Nanobody substitutions against a RelE/ParE family toxin

The site on this type II toxin-antitoxin system RelE/ParE family toxin from Nocardiopsis rhodophaea poses a problem of mixed chemistry. Aspartates and arginines lie close together among loops and short stretches of strand, with exposed backbone and a few hydrophobic side chains between them. A binder has to satisfy these polar groups as it displaces water, and a charge that suits one target residue may repel its neighbour. All structures and outcomes here are predictions, with no binding measurements behind them.

Target sequence: MSDDNPIVYHVAYDSLARKELSRLDKSSARRVHAAVLALAKDPRPRGCRQLKGYPGMWRSRVGGYRVVYRIDDGRLTVLALRVAHRREVFRKY

Starting nanobody (VHH) sequence: QVQLVESGGALVQPGGSLRLSCAASGFTSRIYSMRWYRQAPGKEREWVAGMNVDDGYTSYEDSVKGRFTISRDDARNTVYLQMNSLKPEDTAVYYCNVLLYSQYWGQGTQVTVSS

Structure prediction before any mutation:
Amino acid sequence: MSDDNPIVYHVAYDSLARKELSRLDKSSARRVHAAVLALAKDPRPRGCRQLKGYPGMWRSRVGGYRVVYRIDDGRLTVLALRVAHRREVFRKY
Amino acid sequence: QVQLVESGGALVQPGGSLRLSCAASGFTSRIYSMRWYRQAPGKEREWVAGMNVDDGYTSYEDSVKGRFTISRDDARNTVYLQMNSLKPEDTAVYYCNVLLYSQYWGQGTQVTVSS
């Protein structure tokens, strides 16, 4: 038995990711936020990469920024975990 | 064609254990998730547990966390739900579900927890 309804993920931000987003200039924050919301319909967009050693965790580029997020296909949720400038990748994730 | 066959549902006493199985066959496309749902009489079907096929990430509904475990046998293309410390509120028809481009459902297996 199949279900043909469109699959849409619920998208949310972790508290750290909210803080990191709020620290960006408004233009960059809007662009990153739009990309994060787009994950609802496509949680694995072209160019995303899985984080090795971290089950469920992925990263995607949005301009000069990196978004780290968790995909839970069981619940159909995406949780944005980090928003950072690409030069800051030596931090956790 | 995709087929999902659940088994293992039974009548058990509170505190008992059951292991549900879901044999999946006919997949020619990428599977994203294997999941368990349940539906008690008069209630809406609710998600219980799920597994990301790609990376093995698992998650559980709060009321079953620590009591239920989802697992997979890749060689047999089978997903399991180990249910421990069963309670009367776990009584439901349990459904296997597979996520590809759309969802696929099994026919369900009845679990009844009663003294």

Residues are numbered sequentially along each chain, without an antibody numbering scheme. In the starting model, the nanobody's CDR1, CDR2 and nearby framework meet the target segment from R70 to R75. CDR2 also touches target P55 and G56, while CDR3 lies by the target's N-terminus. Every substitution is in the nanobody, and each trial is built on and compared with the parent, the best design so far.

Trial 1. R35G in CDR1 with Y101F in CDR3 is predicted to impair binding severely. In the parent, R35 rests against target G74 and Y101 only grazes target I7. The variant has no reliable pose. Removing the whole arginine side chain is a larger change than removing a hydroxyl, but the two effects cannot be separated.

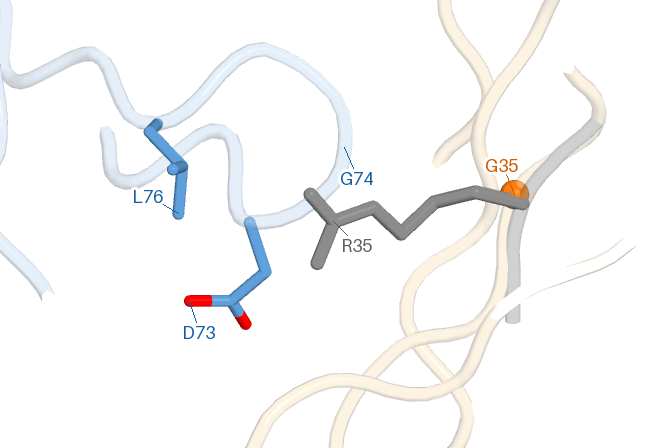
R35G near target D73, G74 and L76, with the variant overlaid on the parent's pose, the old side chain gray, the new one orange and target residues blue. Dashes in these pictures mark polar contacts in a single prediction; the description keeps to bonds found in a majority of the models.

Trial 2. With R35K and the CDR3 substitution L99F, computed binding goes down sharply. The parent's contacts, R35 with target G74 and L99 with target I7, give way to an uncertain placement. Lysine keeps the charge but lacks arginine's flat guanidinium group, and phenylalanine is bulkier than leucine. Either difference could matter.

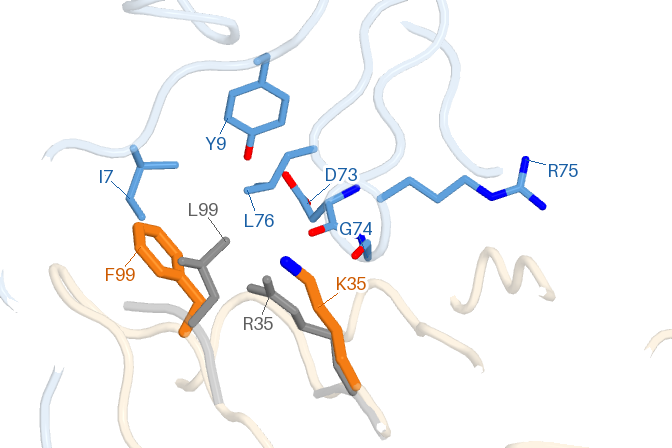
L99F and R35K overlaid on the parent's pose, near target I7, Y9, D73 and G74.

Trial 3. S33N in CDR1 and Y57D in CDR2 together rank far lower. Parent S33 sits against target D73, and Y57 spreads across target P55, G56, R70 and D72. No dependable pose emerges for the variant. Aspartate gives up the ring's broad surface and would put negative charge near D72, a plausible cost, though S33N may contribute.

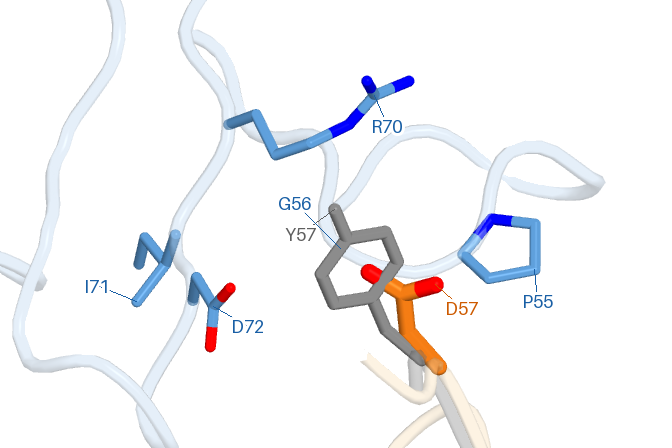
Y57D overlaid on the parent's pose, beside target P55, G56, R70 and D72.

Trial 4. The CDR2 pair N52H and D55N is predicted to impair binding greatly. Parent N52 hydrogen bonds to the backbone of target I71 and D73, while D55 touches target P55 and bonds to the G56 backbone. The variant cannot be placed with confidence. Histidine can form hydrogen bonds too, but its ring may not fit the geometry that asparagine does.

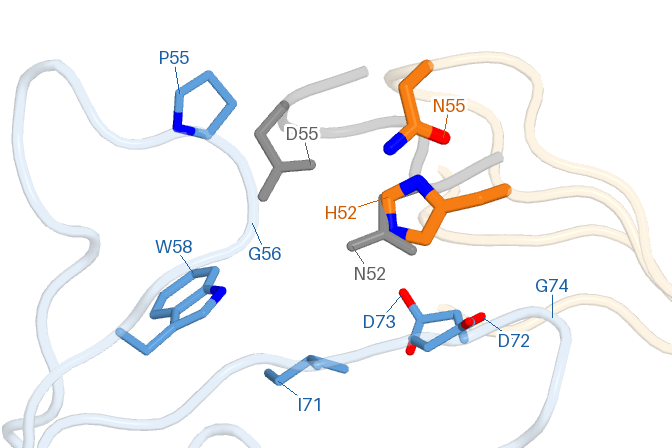
N52H and D55N with target P55, G56, I71 and D73.

Trial 5. Y57K with Y104W in CDR3 ranks lower. K57 trades tyrosine's broad packing for a salt bridge to target D72, and the contact at position 104 moves from target S2 to M1. Binder Y32 and S33 gain contacts with target D73, and R35 with L76. However, binder N52 loses its bond to I71 and its packing on D73, and D55 loses its bond to G56. The gains apparently do not pay for this loosening of CDR2.

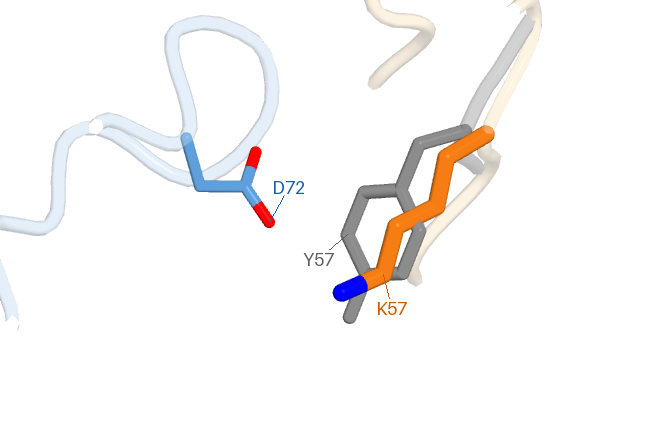
Y57K beside target D72, with the parent overlaid on the new pose.

Trial 6. Computed binding drops steeply with N52I and D55N. The model no longer settles on a pose. An isoleucine side chain cannot replace N52's hydrogen bonds to the target's I71 and D73 backbone, although D55N, which removes a charge beside target P55 and G56, may share the blame.

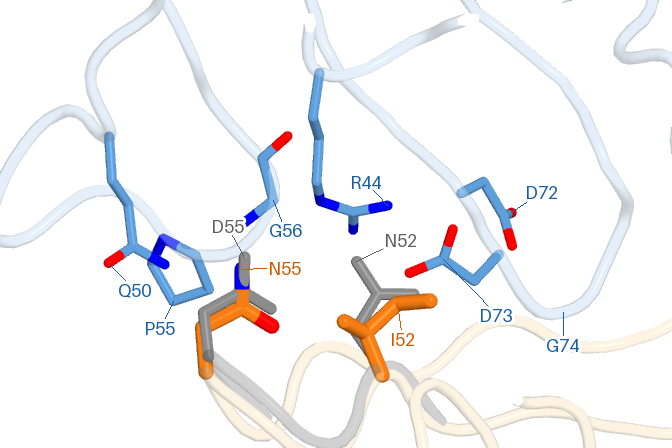
N52I and D55N overlaid on the parent's pose, near target P55, G56, D72 and D73.

Trial 7. N52L alone ranks far lower. It too lacks a trustworthy pose, so changing this one position is enough to unsettle the modelled interface. Leucine is close to asparagine in size but has no polar tip. Together with the histidine and isoleucine variants, this suggests that the target backbone here needs a compact, well-aimed hydrogen-bonding partner.

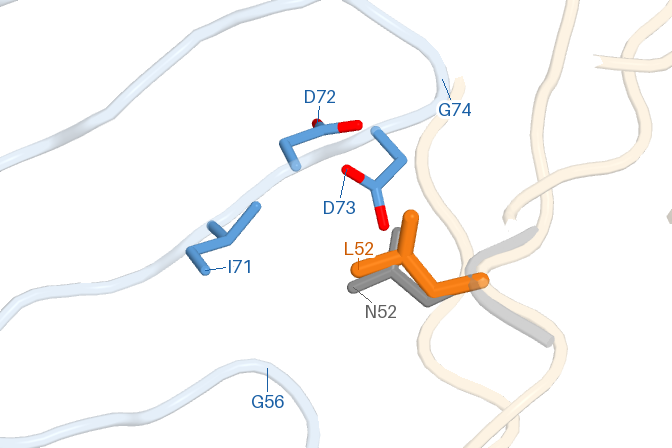
N52L overlaid on the parent's pose, beside target I71, D72 and D73.

Trial 8. L99F by itself is predicted to impair binding. Leucine packs against target I7, whereas the phenylalanine variant has no convincing placement. Both side chains are hydrophobic, so the size or flat shape of the ring is the likelier difficulty.

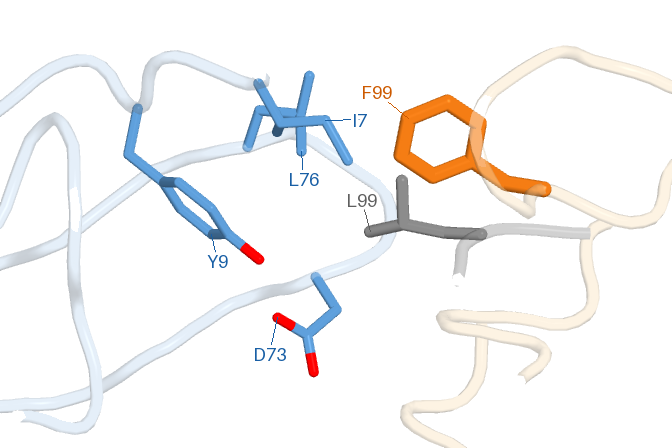
L99F with target I7, Y9, D73 and L76.

Trial 9. S33A with N52K sends computed binding far down. Both original residues touch target D73, and the variant's pose is unresolved. Lysine might seem a natural partner for that aspartate, but N52 bonds to the backbone, a job for which lysine is probably too long. The share due to S33A is unknown.

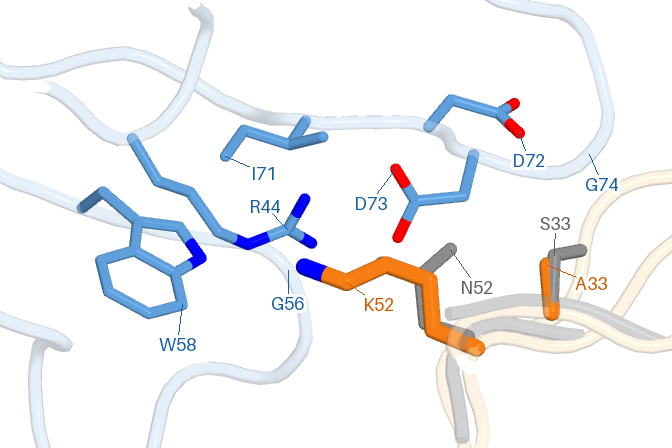
N52K and S33A overlaid on the parent's pose, near target I71, D72, D73 and G74.

Trial 10. D55E with Y104H is predicted to improve binding. Where D55 met target P55 and G56, E55 forms a salt bridge with target R44 and both packs against and hydrogen bonds to target W58. The extra methylene seems to bring these partners within reach, despite the like charge of target D73 nearby. H104 gives up tyrosine's contact with target S2 and makes no stable replacement. The contacts point to E55, though neither substitution is tested alone. Both pass into the new parent.

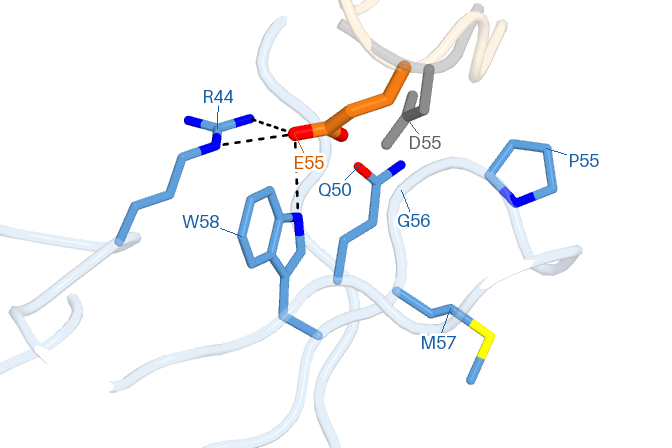
D55E with target R44, P55, G56 and W58.

Trial 11. L99F, now on the parent carrying E55 and H104, ranks far lower. Leucine's packing with target I7 again gives way to an uncertain pose. The same direction in two backgrounds supports a preference for the smaller aliphatic side chain.

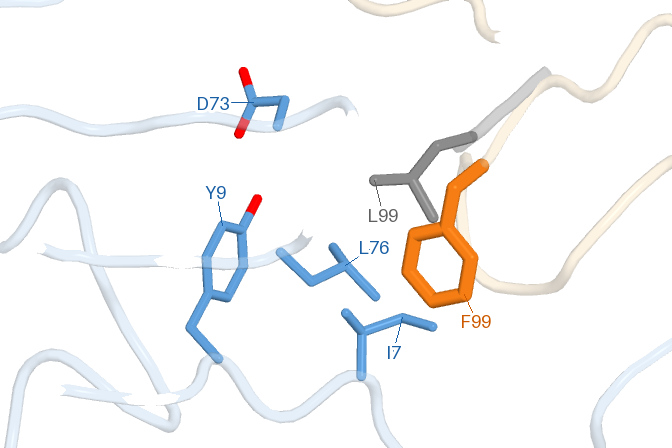
L99F overlaid on the parent's pose, near target I7, Y9 and L76.

Trial 12. Computed binding goes down heavily with S102G in CDR3. Serine only brushes target S2, D3 and I7, yet the variant has no reliable pose. The contacts do not explain so large an effect. Glycine may make the loop too flexible.

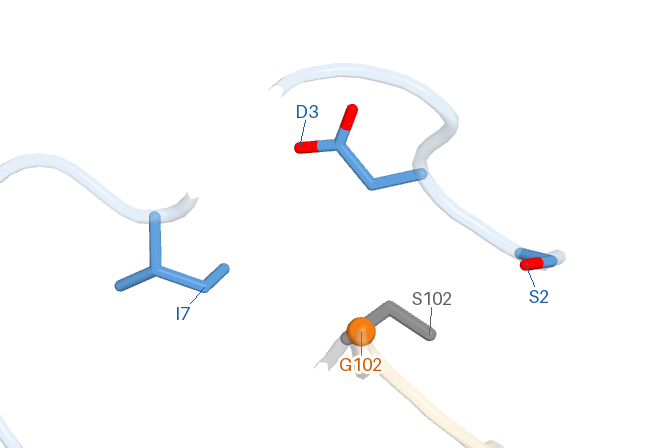
S102G overlaid on the parent's pose, near target S2, D3 and I7.

Trial 13. E55D with Y57M is predicted to impair binding substantially. The interactions of E55 with target R44 and W58 disappear, and D55 finds no lasting partner. M57 barely reaches target D72, where tyrosine also covered P55, G56 and R70. Binder W105 gains packing with target D3, apparently to little benefit. Since D55 does contact the target in the starting design, the ring at 57 may help hold this part of CDR2 in place.

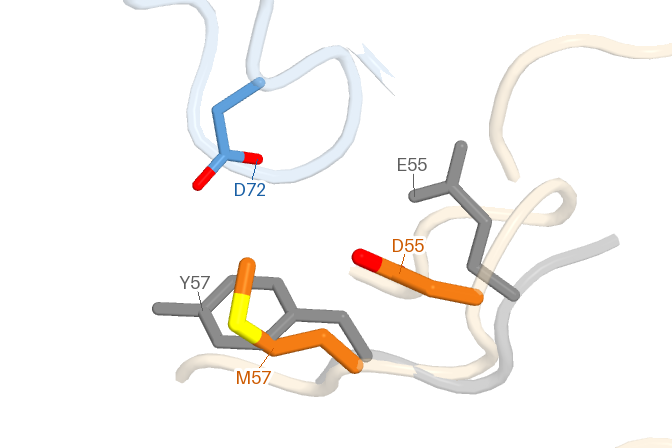
Y57M and E55D with target D72, the parent overlaid on the new pose.

Trial 14. Y32I in CDR1 ranks higher. Tyrosine makes only glancing contact with target R44 and D73, while isoleucine packs against D73. A side chain without the rigid ring may settle more easily against this loop. I32 is carried forward.

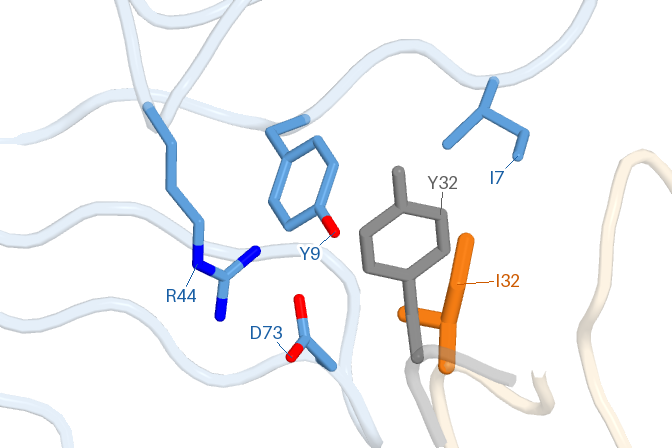
Y32I with target Y9, R44 and D73.

Trial 15. With I32R and Y101S, computed binding goes up. R32 keeps the packing against target D73 and adds a hydrogen bond to target Y9, although it approaches the like charge of target R44. Arginine's long stem and polar tip plausibly allow it to do both jobs. Position 101 changes from grazing target P6 and I7 to grazing only I7. R32 is the more visible explanation, but the credit belongs to the pair, and both join the parent.

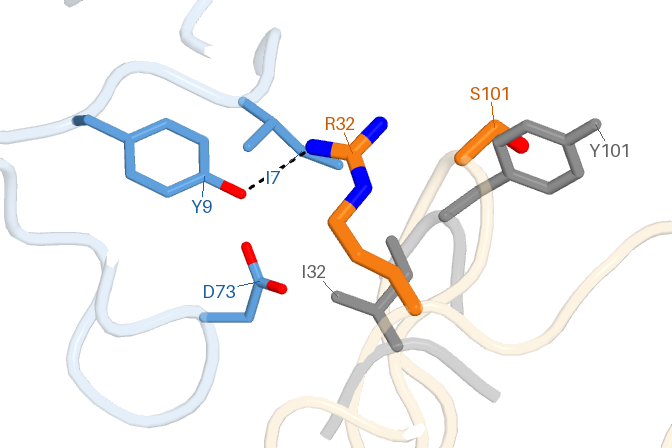
I32R and Y101S with target I7, Y9 and D73.

Trial 16. R32G with S102V ranks far lower. The variant has no credible pose. Glycine leaves no side chain to reach target Y9 or lie against D73, and valine adds a branched group where S102 only skims target I7. Position 102 is already sensitive in trial 12, so the loss cannot be assigned to R32G alone.

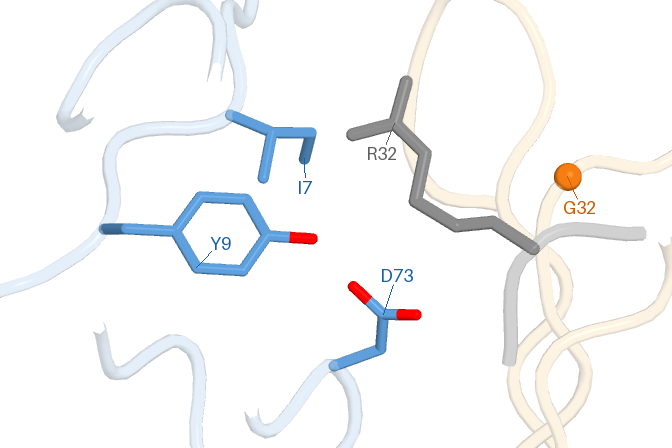
R32G with target I7, Y9 and D73.

Trial 17. R35E alone is predicted to impair binding severely. In this parent, R35 packs against target G74 and hydrogen bonds to the backbone of D73 and G74. With glutamate, the placement becomes uncertain. A carboxylate cannot donate those bonds and may be repelled by D73. The earlier paired trials with glycine and lysine are also consistent with a need for arginine itself.

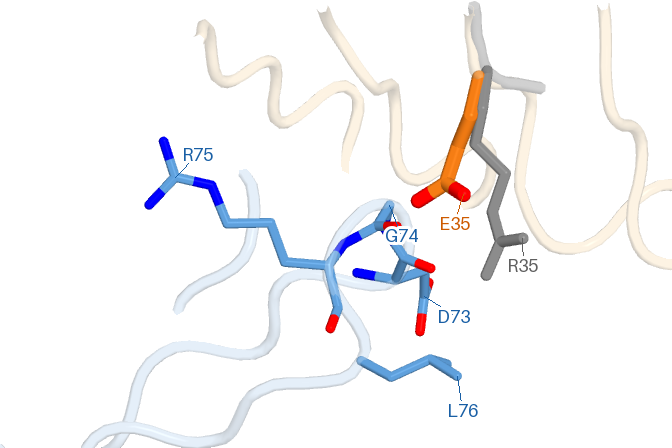
R35E overlaid on the parent's pose, beside target D73, G74, R75 and L76.

Trial 18. Y57K with S102K brings a large fall in computed binding. K57 again exchanges broad packing for a salt bridge to target D72, and position 102 moves from grazing target I7 to grazing D4. The pose shifts, giving binder R32 a contact with target R44, S33 a bond to the D73 backbone and R35 a contact with L76. Meanwhile R32 loses its bond to target Y9, and N52 loses both of its backbone bonds. As in trial 5, the new salt bridge comes with a weakened N52 anchor, suggesting a poor trade.

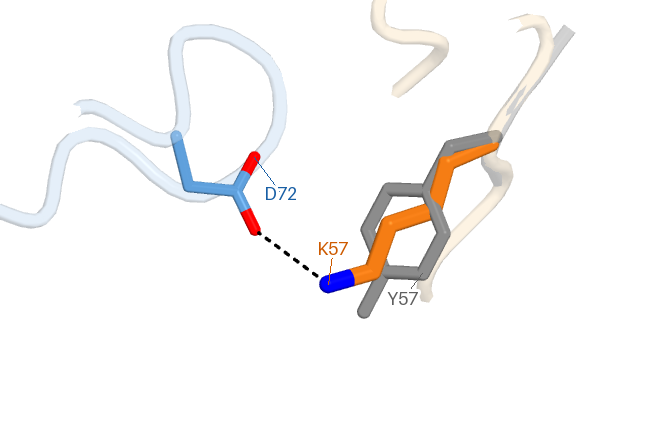
Y57K beside target D72, with the parent overlaid on the new pose.

The best design is the one from trial 15, which differs from the start by Y32R, D55E, Y101S and Y104H. It ranks far higher than the starting nanobody, and its predicted interface is of moderate confidence.

Final sequence: QVQLVESGGALVQPGGSLRLSCAASGFTSRIRSMRWYRQAPGKEREWVAGMNVDEGYTSYEDSVKGRFTISRDDARNTVYLQMNSLKPEDTAVYYCNVLLSSQHWGQGTQVTVSS

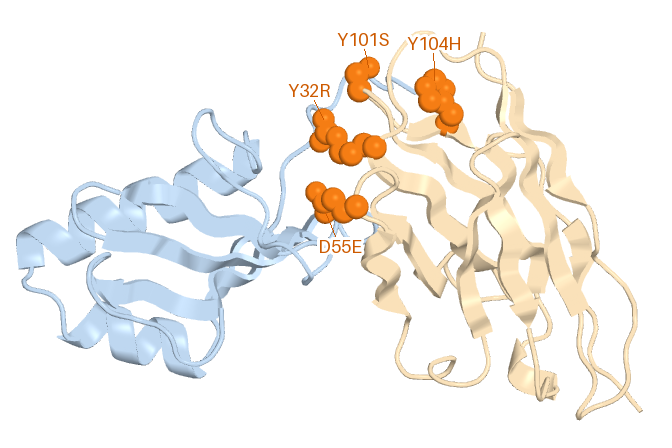
The whole final complex, with the target pale blue, the nanobody pale orange and side chains that differ from the start as orange spheres.

The predictions favor a binder that grips the target backbone from I71 to G74, with a compact amide at binder position 52 and arginine at 35. Binder S33 lies against target D73, and W47, S59 and Y60 add hydrogen bonds to target G74, D72 and R75 respectively, though these last three go untested. Around this core, the models prefer tyrosine at 57 to cover target P55, G56, R70 and D72, and leucine at 99 against target I7. Glutamate at 55 appears well suited to reach target R44 and W58, as does arginine at 32 to pack on D73 and bond to Y9.

The predictions disfavor hydrophobic or larger residues at 52, an acid at 35, phenylalanine at 99 and glycine at 102, where serine is best left despite its slight contact. They also argue against giving up the ring at 57 for a single salt bridge. Charge pairing appears to help at this site only when the backbone hydrogen bonds and broad packing stay intact.